# Side-chain changes in a minibinder against a thioesterase II family protein

The target is a thioesterase II family protein from Actinomycetes.

Target sequence: MRLPEGPSLRLLCFPPAGGYAAPYRAWCAMLPPEVAVHPMDPPDGCDDVDTVLAALEPSVAAVTDRPTVLFGHSFGALIAYELAHRLRDRRLPLVRLAVSASAAPHLVSPVTAGTGTAARAESARVTAWFELADGYRYRSRPPLDCPISVFGGLHDPTVARNELAAWQEHTVGAVRLRVLPGSHDLLREGGAYVVRALERDLADDAGQDTWPPESSKGNPRVSG

Starting binder sequence: MTDIEMMEEILEILAKRGNMVLFLEMKKGKIKAKILPIDSSEDDALKYDTLEDAWKEQLEIAKQ

The two are predicted to dock like this:
């Protein structure tokens, strides 16, 4: 009797601008053991978003030996979105993108992306992250193939509800939108619900799971 | 009334009730929607042919 070593799925979690990924470690206890949670801290000191993505991509690719889910909160949602496209372009096994408290990428503006009076009351590190986030520029690309989970706070003044629904433009797959009680700091206030809802989405993915054994989505079988 | 306006009105009603979630699934030609307590199941979400129909019925339900 032999069982496969390691997890069935990897969940890579990205923090908001100026935050840290360490709080995501608590999610390990809230998810089944076959889901490996990977808190992903972006490097400090980058000049622009493309440099952040280039620095993260090797670490992300190193853990795509299993079906992979990317989760991001606020600016971390935009980082996860950009990495989702890099995984798709490399034909790596991205199975779902999950985003929290962020407008869809095409609706993020430089004035609103990292703007906040709180940045001026924070450390130089946090200020630098908000300035970097203000530099985010959306580039149009073909929609993703994987489904997207979208979470928003009912009382979040920084993200309009139509901006959450607009995530549907970024996949040809299903989109699940949940608007729950909470502010922009949704994961602190409603994180247990978010994890449970994400677990349901992952379980539904597995229940539909006839992941092609040898054929990738872009590599049809030659026969008949 | 636009889909956005209906969604915003639903959410204003939910904000007054507390502990409610708006669930929406959009999947090629299939819509599921439900207003539900935060601790309840999404399994019995109602099915619709269009987003407009989903918002019209869910708004009517939200109004009581």
């Amino acid at each position: 009797m032999r069982l496969p070593e390691g997890p069935s799925l990897r969940l890579l979690c990205f923090p908001p601008a100026g935050g840290y990924a360490a709080p995501y470690r608590a999610w390990c206890a809230m998810l089944p053991p076959e889901v490996a949670v990977h808190p992903m801290d972006p490097p400090d000191g980058c000049d622009d978003v493309d440099t952040v993505l280039a620095a993260l991509e090797p670490s992300v690719a190193a853990v795509t030996d299993r079906p992979t889910v990317l989760f991001g909160h606020s600016f971390g949602a935009l980082i996860a979105y950009e990495l989702a496209h890099r995984l798709r372009d490399r034909r790596l096994p991205l199975v779902r993108l999950a985003v929290s408290a962020s407008a869809a990428p095409h609706l993020v503006s430089p004035v609103t992306a990292g703007t906040g009076t709180a940045a001026r009351a924070e450390s130089a590190r946090v200020t630098a992250w908000f300035e970097l986030a203000d530099g985010y520029r959306y580039r149009s690309r073909p929609p993703l193939d994987c489904p997207i989970s979208v979470f928003g706070g009912l009382h979040d003044p920084t993200v309009a509800r139509n901006e959450l629904a607009a995530w549907q433009e970024h996949t040809v797959g299903a989109v699940r939108l949940r608007v729950l009680p909470g502010s922009h700091d949704l994961l602190r206030e409603g994180g247990a619900y978010v994890v449970r809802a994400l677990e349901r989405d992952l379980a539904d993915d597995a229940g539909q799971d006839t992941w092609p054994p040898e054929s990738s989505k872009g590599n049809p079988r030659v026969s008949g | 009334m636009t889909d956005i306006e209906m969604m915003e009105e639903i959410l204003e009603i939910l904000a007054k009730r507390g502990n409610m979630v708006l669930f929406l699934e959009m999947k090629k030609g299939k819509i599921k929607a439900k207003i539900l307590p935060i601790d309840s199941s999404e399994d019995d979400a109602l099915k619709y042919d269009t987003l407009e129909d989903a918002w019209k019925e869910q708004l009517e339900i939200a109004k009581q």

All structures and binding outcomes here are computational estimates, and none has been measured.

1. The first candidate makes the change Glu57Asp in the binder's second helix, where the glutamate has no steady contact with the target. It scores above the starting design and becomes the baseline. The shorter aspartate grazes target Arg221, while binder Asp43 loses its salt bridge to target Arg200. These contacts do not readily explain the gain.

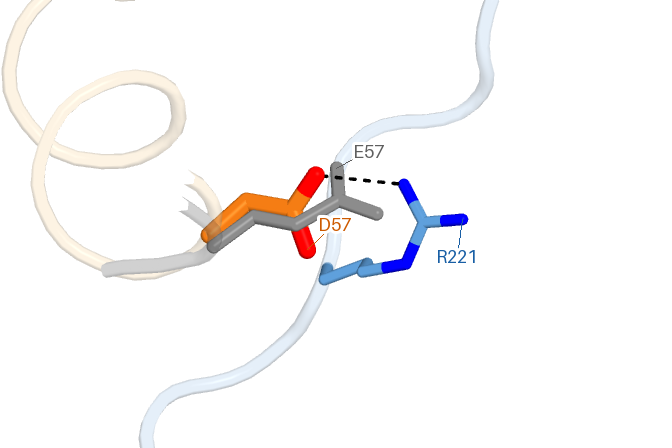
Glu57Asp near target Arg221, with the old binder laid onto the new pose, the old side chain in gray, the new one in orange and target residues in blue. Dashes in these pictures mark polar contacts in a single prediction; the discussion ignores those that don't recur across predictions.

2. Glu25Lys reverses a charge on the binder's first strand, where the glutamate lies against target Arg176 and forms a salt bridge with it. Predicted binding is weaker, so Glu25 stays. The lysine touches target Arg176 and Trp211, and binder Phe23 loses contact with that arginine. The likely cost is that an attractive pair has become two neighboring positive charges.

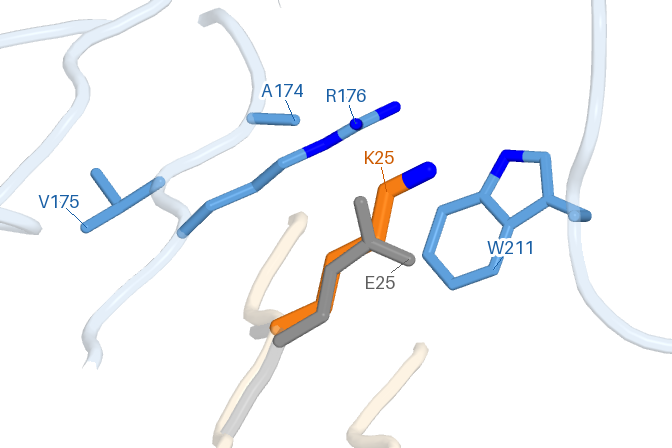
Glu25Lys with target Ala174, Val175, Arg176 and Trp211.

3. On the binder's second strand, Lys30Arg replaces a residue that makes no lasting target contact. The change is predicted to be tolerated, with no gain, and is not kept. Arginine does not engage the target either, which probably makes the two positive side chains interchangeable here.

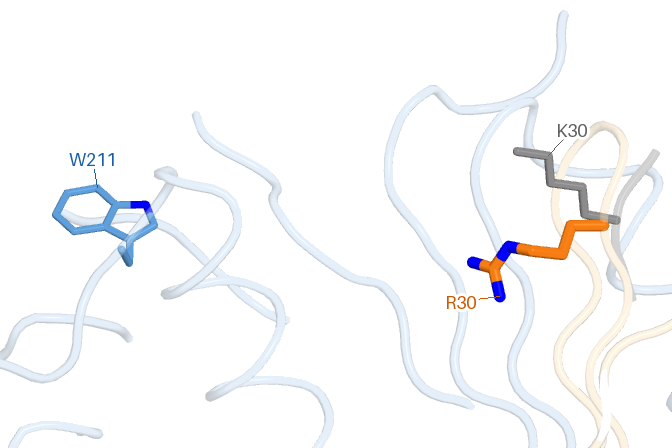
Lys30Arg with target Trp211.

4. Further along that strand, Lys32Tyr replaces a lysine resting against target Trp211 and Pro212. The modelled interface deteriorates, and the baseline stands. Tyrosine makes no steady target contact, although binder Asp43 regains its salt bridge to target Arg200. Lysine's flexible chain may lie along these target rings in a way that a rigid aromatic group cannot.

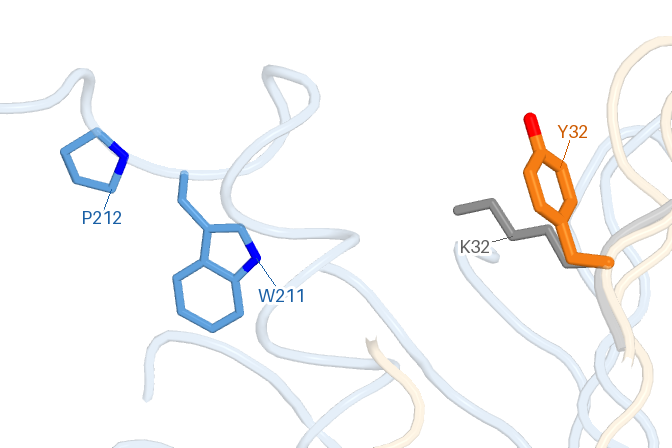
Lys32Tyr with target Trp211 and Pro212.

5. Glu8Arg alters the binder's first helix, where the baseline's glutamate only brushes target Arg161. This candidate scores below the baseline and is set aside. The new arginine has no steady target contact. A negative side chain probably suits the neighborhood of target Arg161 better than a positive one, even when direct contact is light.

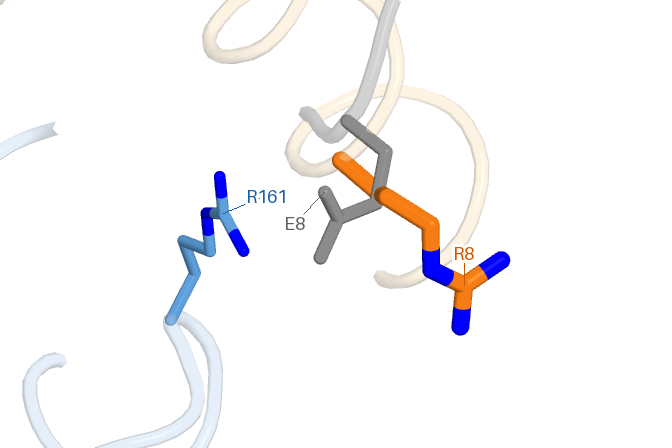
Glu8Arg with target Arg161.

6. Val21Glu puts a charge on the binder's first strand, where valine sits against target Leu180 and Tyr193. Predicted binding is about the same, and Val21 stays. Glutamate keeps only the Leu180 contact, and binder Glu42 loses its hydrogen bond to target Tyr193. Meanwhile, binder Asp39 reaches target Tyr193 and Arg196, forming a salt bridge with the latter, so gains and losses may cancel.

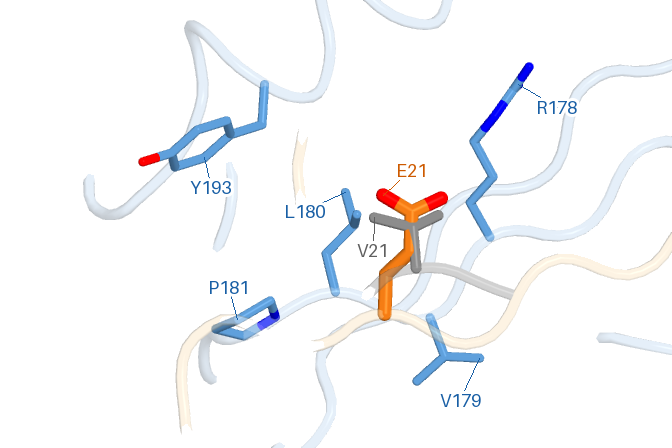
Val21Glu with target Arg178, Val179, Leu180, Pro181 and Tyr193.

7. Asn19Gly removes a side chain from the loop before the binder's first strand, where asparagine lightly touches target Pro181. The change is predicted to be advantageous and joins Asp57 in the baseline. Glycine makes the same glancing contact, so the contacts offer no explanation. Its backbone freedom may ease the turn into the strand.

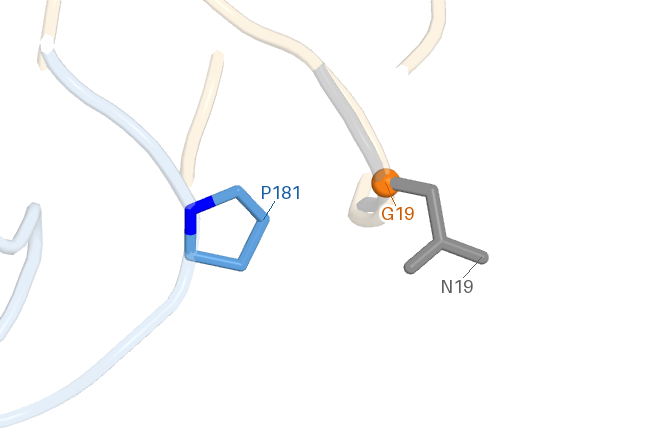
Asn19Gly beside target Pro181.

8. Leu22Tyr falls on the binder's first strand, at a residue whose backbone hydrogen-bonds to the backbone of target Val179. Predicted binding is far weaker, and leucine is retained. The hydrogen bond survives, leaving the loss unexplained by target contacts. One possibility is that the surroundings of this side chain cannot accommodate a ring tipped with a polar hydroxyl.

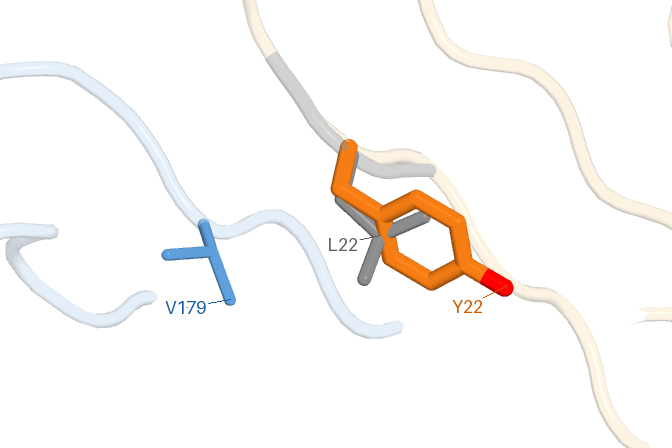
Leu22Tyr beside target Val179.

9. Leu24Tyr lies on the same face of that strand, where leucine both nestles against target Leu177 and shares a backbone hydrogen bond with it. The change is predicted to be damaging and is dropped. Tyrosine preserves both interactions, but binder Met26 loses its packing against target Val175. The hydroxyl may be a poor match for this largely nonpolar setting.

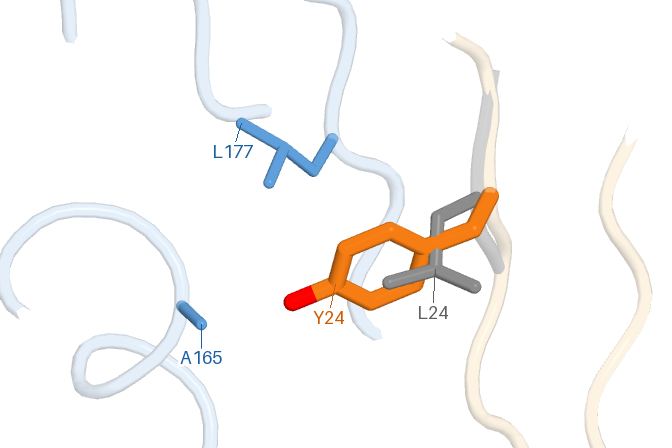
Leu24Tyr with target Ala165 and Leu177.

10. Leu24Trp replaces the same binder leucine, the partner of target Leu177. The candidate scores level with the baseline and is not adopted. The pose shifts, and tryptophan keeps both Leu177 interactions while reaching target Ala165. Binder Met26 again loses its packing against target Val175, and binder Lys32 approaches the like charge of target Arg176. The added contact may offset these costs, and size alone seems not to explain the tyrosine result.

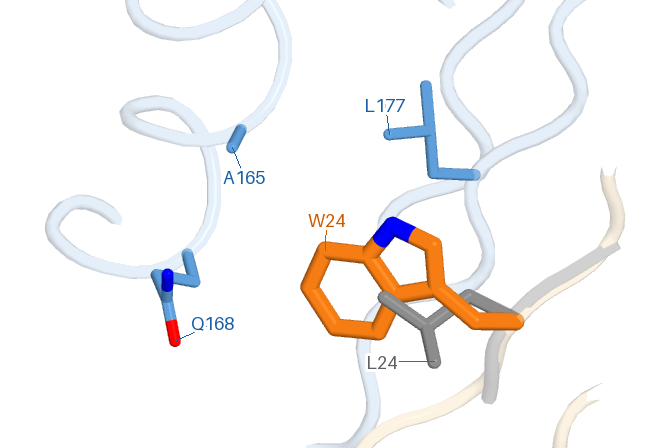
Leu24Trp with target Ala165, Gln168 and Leu177, the old binder laid onto the new pose.

11. Leu22Phe returns to the binder leucine that pairs with the backbone of target Val179. The modelled interface holds steady, and Leu22 stays. The backbone hydrogen bond again persists. Phenylalanine differs from tyrosine only in lacking the hydroxyl, so that group is the likely source of the large penalty in candidate 8.

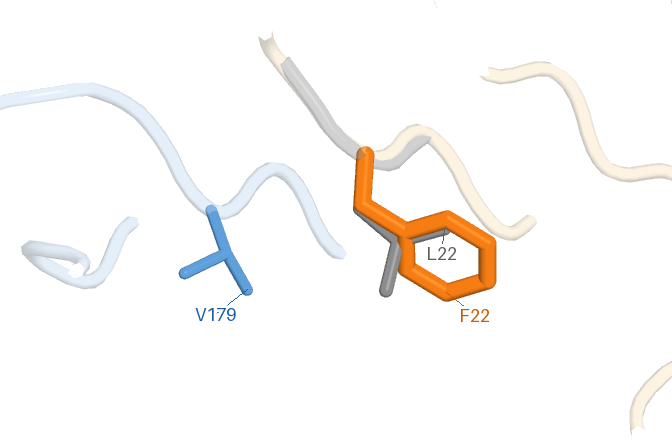
Leu22Phe beside target Val179.

12. Glu25Asp shortens the acidic side chain on the binder's first strand that pairs with target Arg176. It is predicted to be tolerated, leaving the baseline as it is. Aspartate keeps both the packing and the salt bridge, though binder Leu24 no longer rests against target Leu177. Together with the lysine result, this suggests that charge matters more than length at position 25.

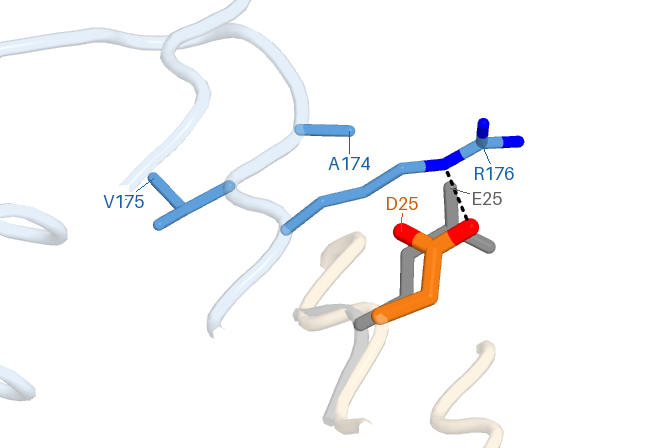
Glu25Asp with target Ala174, Val175 and Arg176.

13. Leu59Lys introduces a charge in the binder's second helix, at a leucine with no steady target contact. The modelled interface improves, and the change is carried forward. Lysine also stays clear of the target, but the pose shifts: binder Met7 and Met26 now meet target Leu177, and binder Ala15 meets target Leu154. Binder Glu42 loses its salt bridge to target Arg200. The benefit is probably indirect, arising from closer nonpolar packing elsewhere.

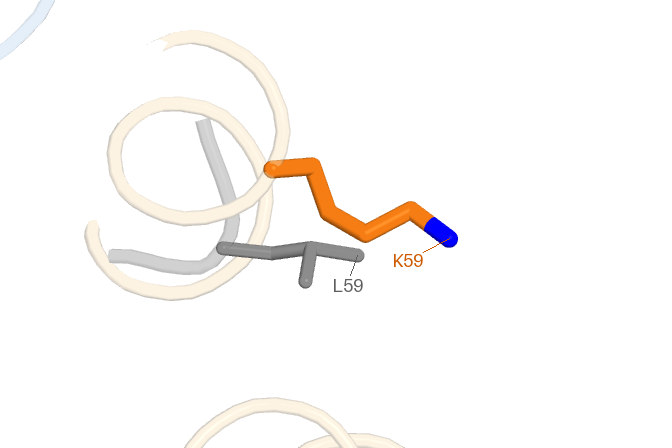
Leu59Lys, with the old binder laid onto the new pose and no target residue near enough to draw.

14. Phe23Leu removes a ring on the binder's first strand that lies against target Arg176, Arg178 and Trp211. Predicted binding is essentially unchanged, and Phe23 remains. Leucine touches both arginines but not the tryptophan. Binder Glu42 gains contact with target Arg200, while binder Met26 parts from target Gln168. A nonpolar side chain covering the two arginines may be sufficient here.

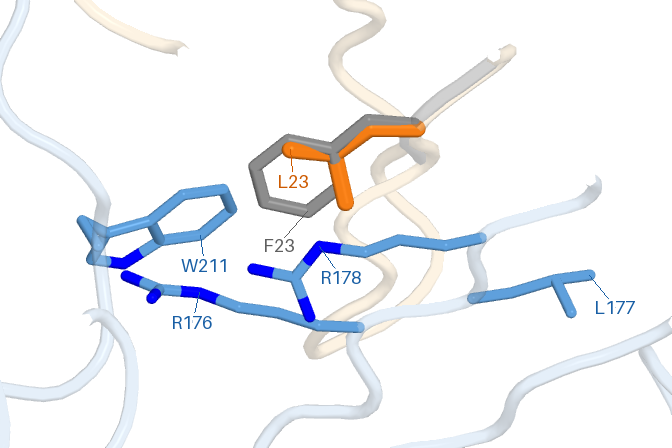
Phe23Leu with target Arg176, Leu177, Arg178 and Trp211.

15. Ala15Tyr enlarges a residue in the binder's first helix that touches target Leu154. The candidate scores about even with the baseline, which keeps alanine. Tyrosine maintains that contact and extends to target His155. There appears to be room for a large side chain, but little to gain from filling it.

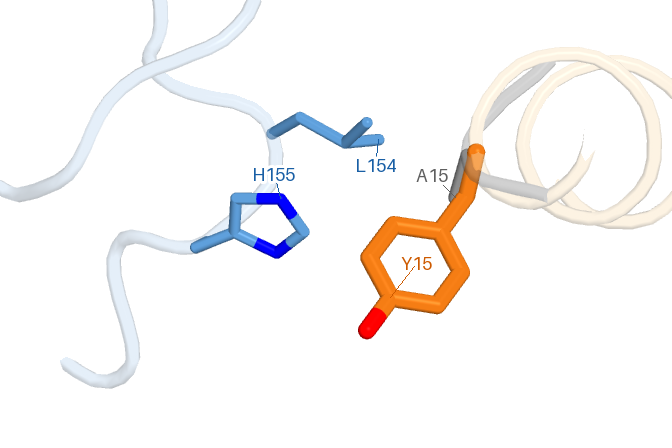
Ala15Tyr with target Leu154 and His155.

16. Tyr48Met alters the binder's third strand, where tyrosine has no lasting target contact. The change is predicted to be damaging and is not kept. Methionine makes no steady contact either. Binder Val21 gains contact with target Arg178, and binder Lys34 is no longer near the like charge of target Arg200, but neither accounts for the loss. The tyrosine may instead support the binder's own fold.

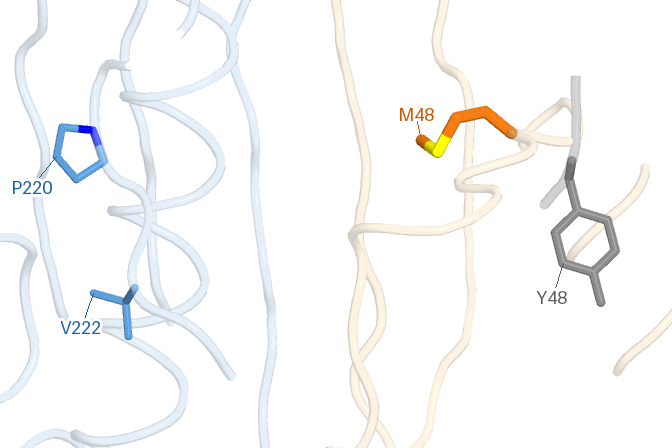
Tyr48Met with target Pro220 and Val222.

The best design overall is candidate 13, which combines Asn19Gly, Glu57Asp and Leu59Lys. Its predicted binding is far stronger than that of the starting design, and its interface is modelled with confidence.

Final binder sequence: MTDIEMMEEILEILAKRGGMVLFLEMKKGKIKAKILPIDSSEDDALKYDTLEDAWKDQKEIAKQ

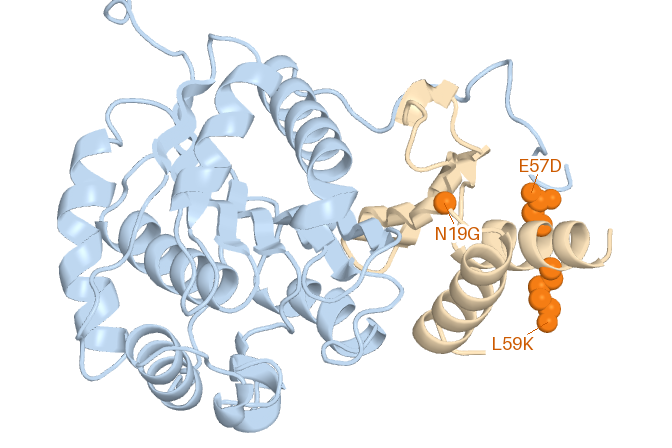
The final complex, with the target in pale blue, the binder in pale orange and the side chains that differ from the start as orange spheres.

The predictions favor a binder whose first strand pairs with a target strand, through backbone hydrogen bonds from binder positions 22, 24 and 26 to target Val179, Leu177 and Val175, respectively. Nonpolar side chains suit this binder strand: leucine or phenylalanine at 22 and 23, and leucine or tryptophan at 24. Binder Met7, Leu11, Ala15, Val21, Met26 and Ile38 extend the packing across target Leu154, Leu177, Val179, Leu180 and Tyr193, although only positions 15 and 21 of these are varied here.

Around this core, the models favor acidic side chains facing the target's arginines: glutamate or aspartate at binder position 25 for Arg176, and glutamate at 8 for Arg161. Binder Glu42 and Asp43 add salt bridges to target Arg178 and Arg200, while binder Lys32 lies against target Trp211. Binder positions with little or no target contact also matter, with Gly19, Tyr48, Asp57 and Lys59 each preferred to the one alternative compared. The predictions argue against a positive charge at binder positions 8 or 25, methionine at 48, and tyrosine at 24, 32 and especially 22.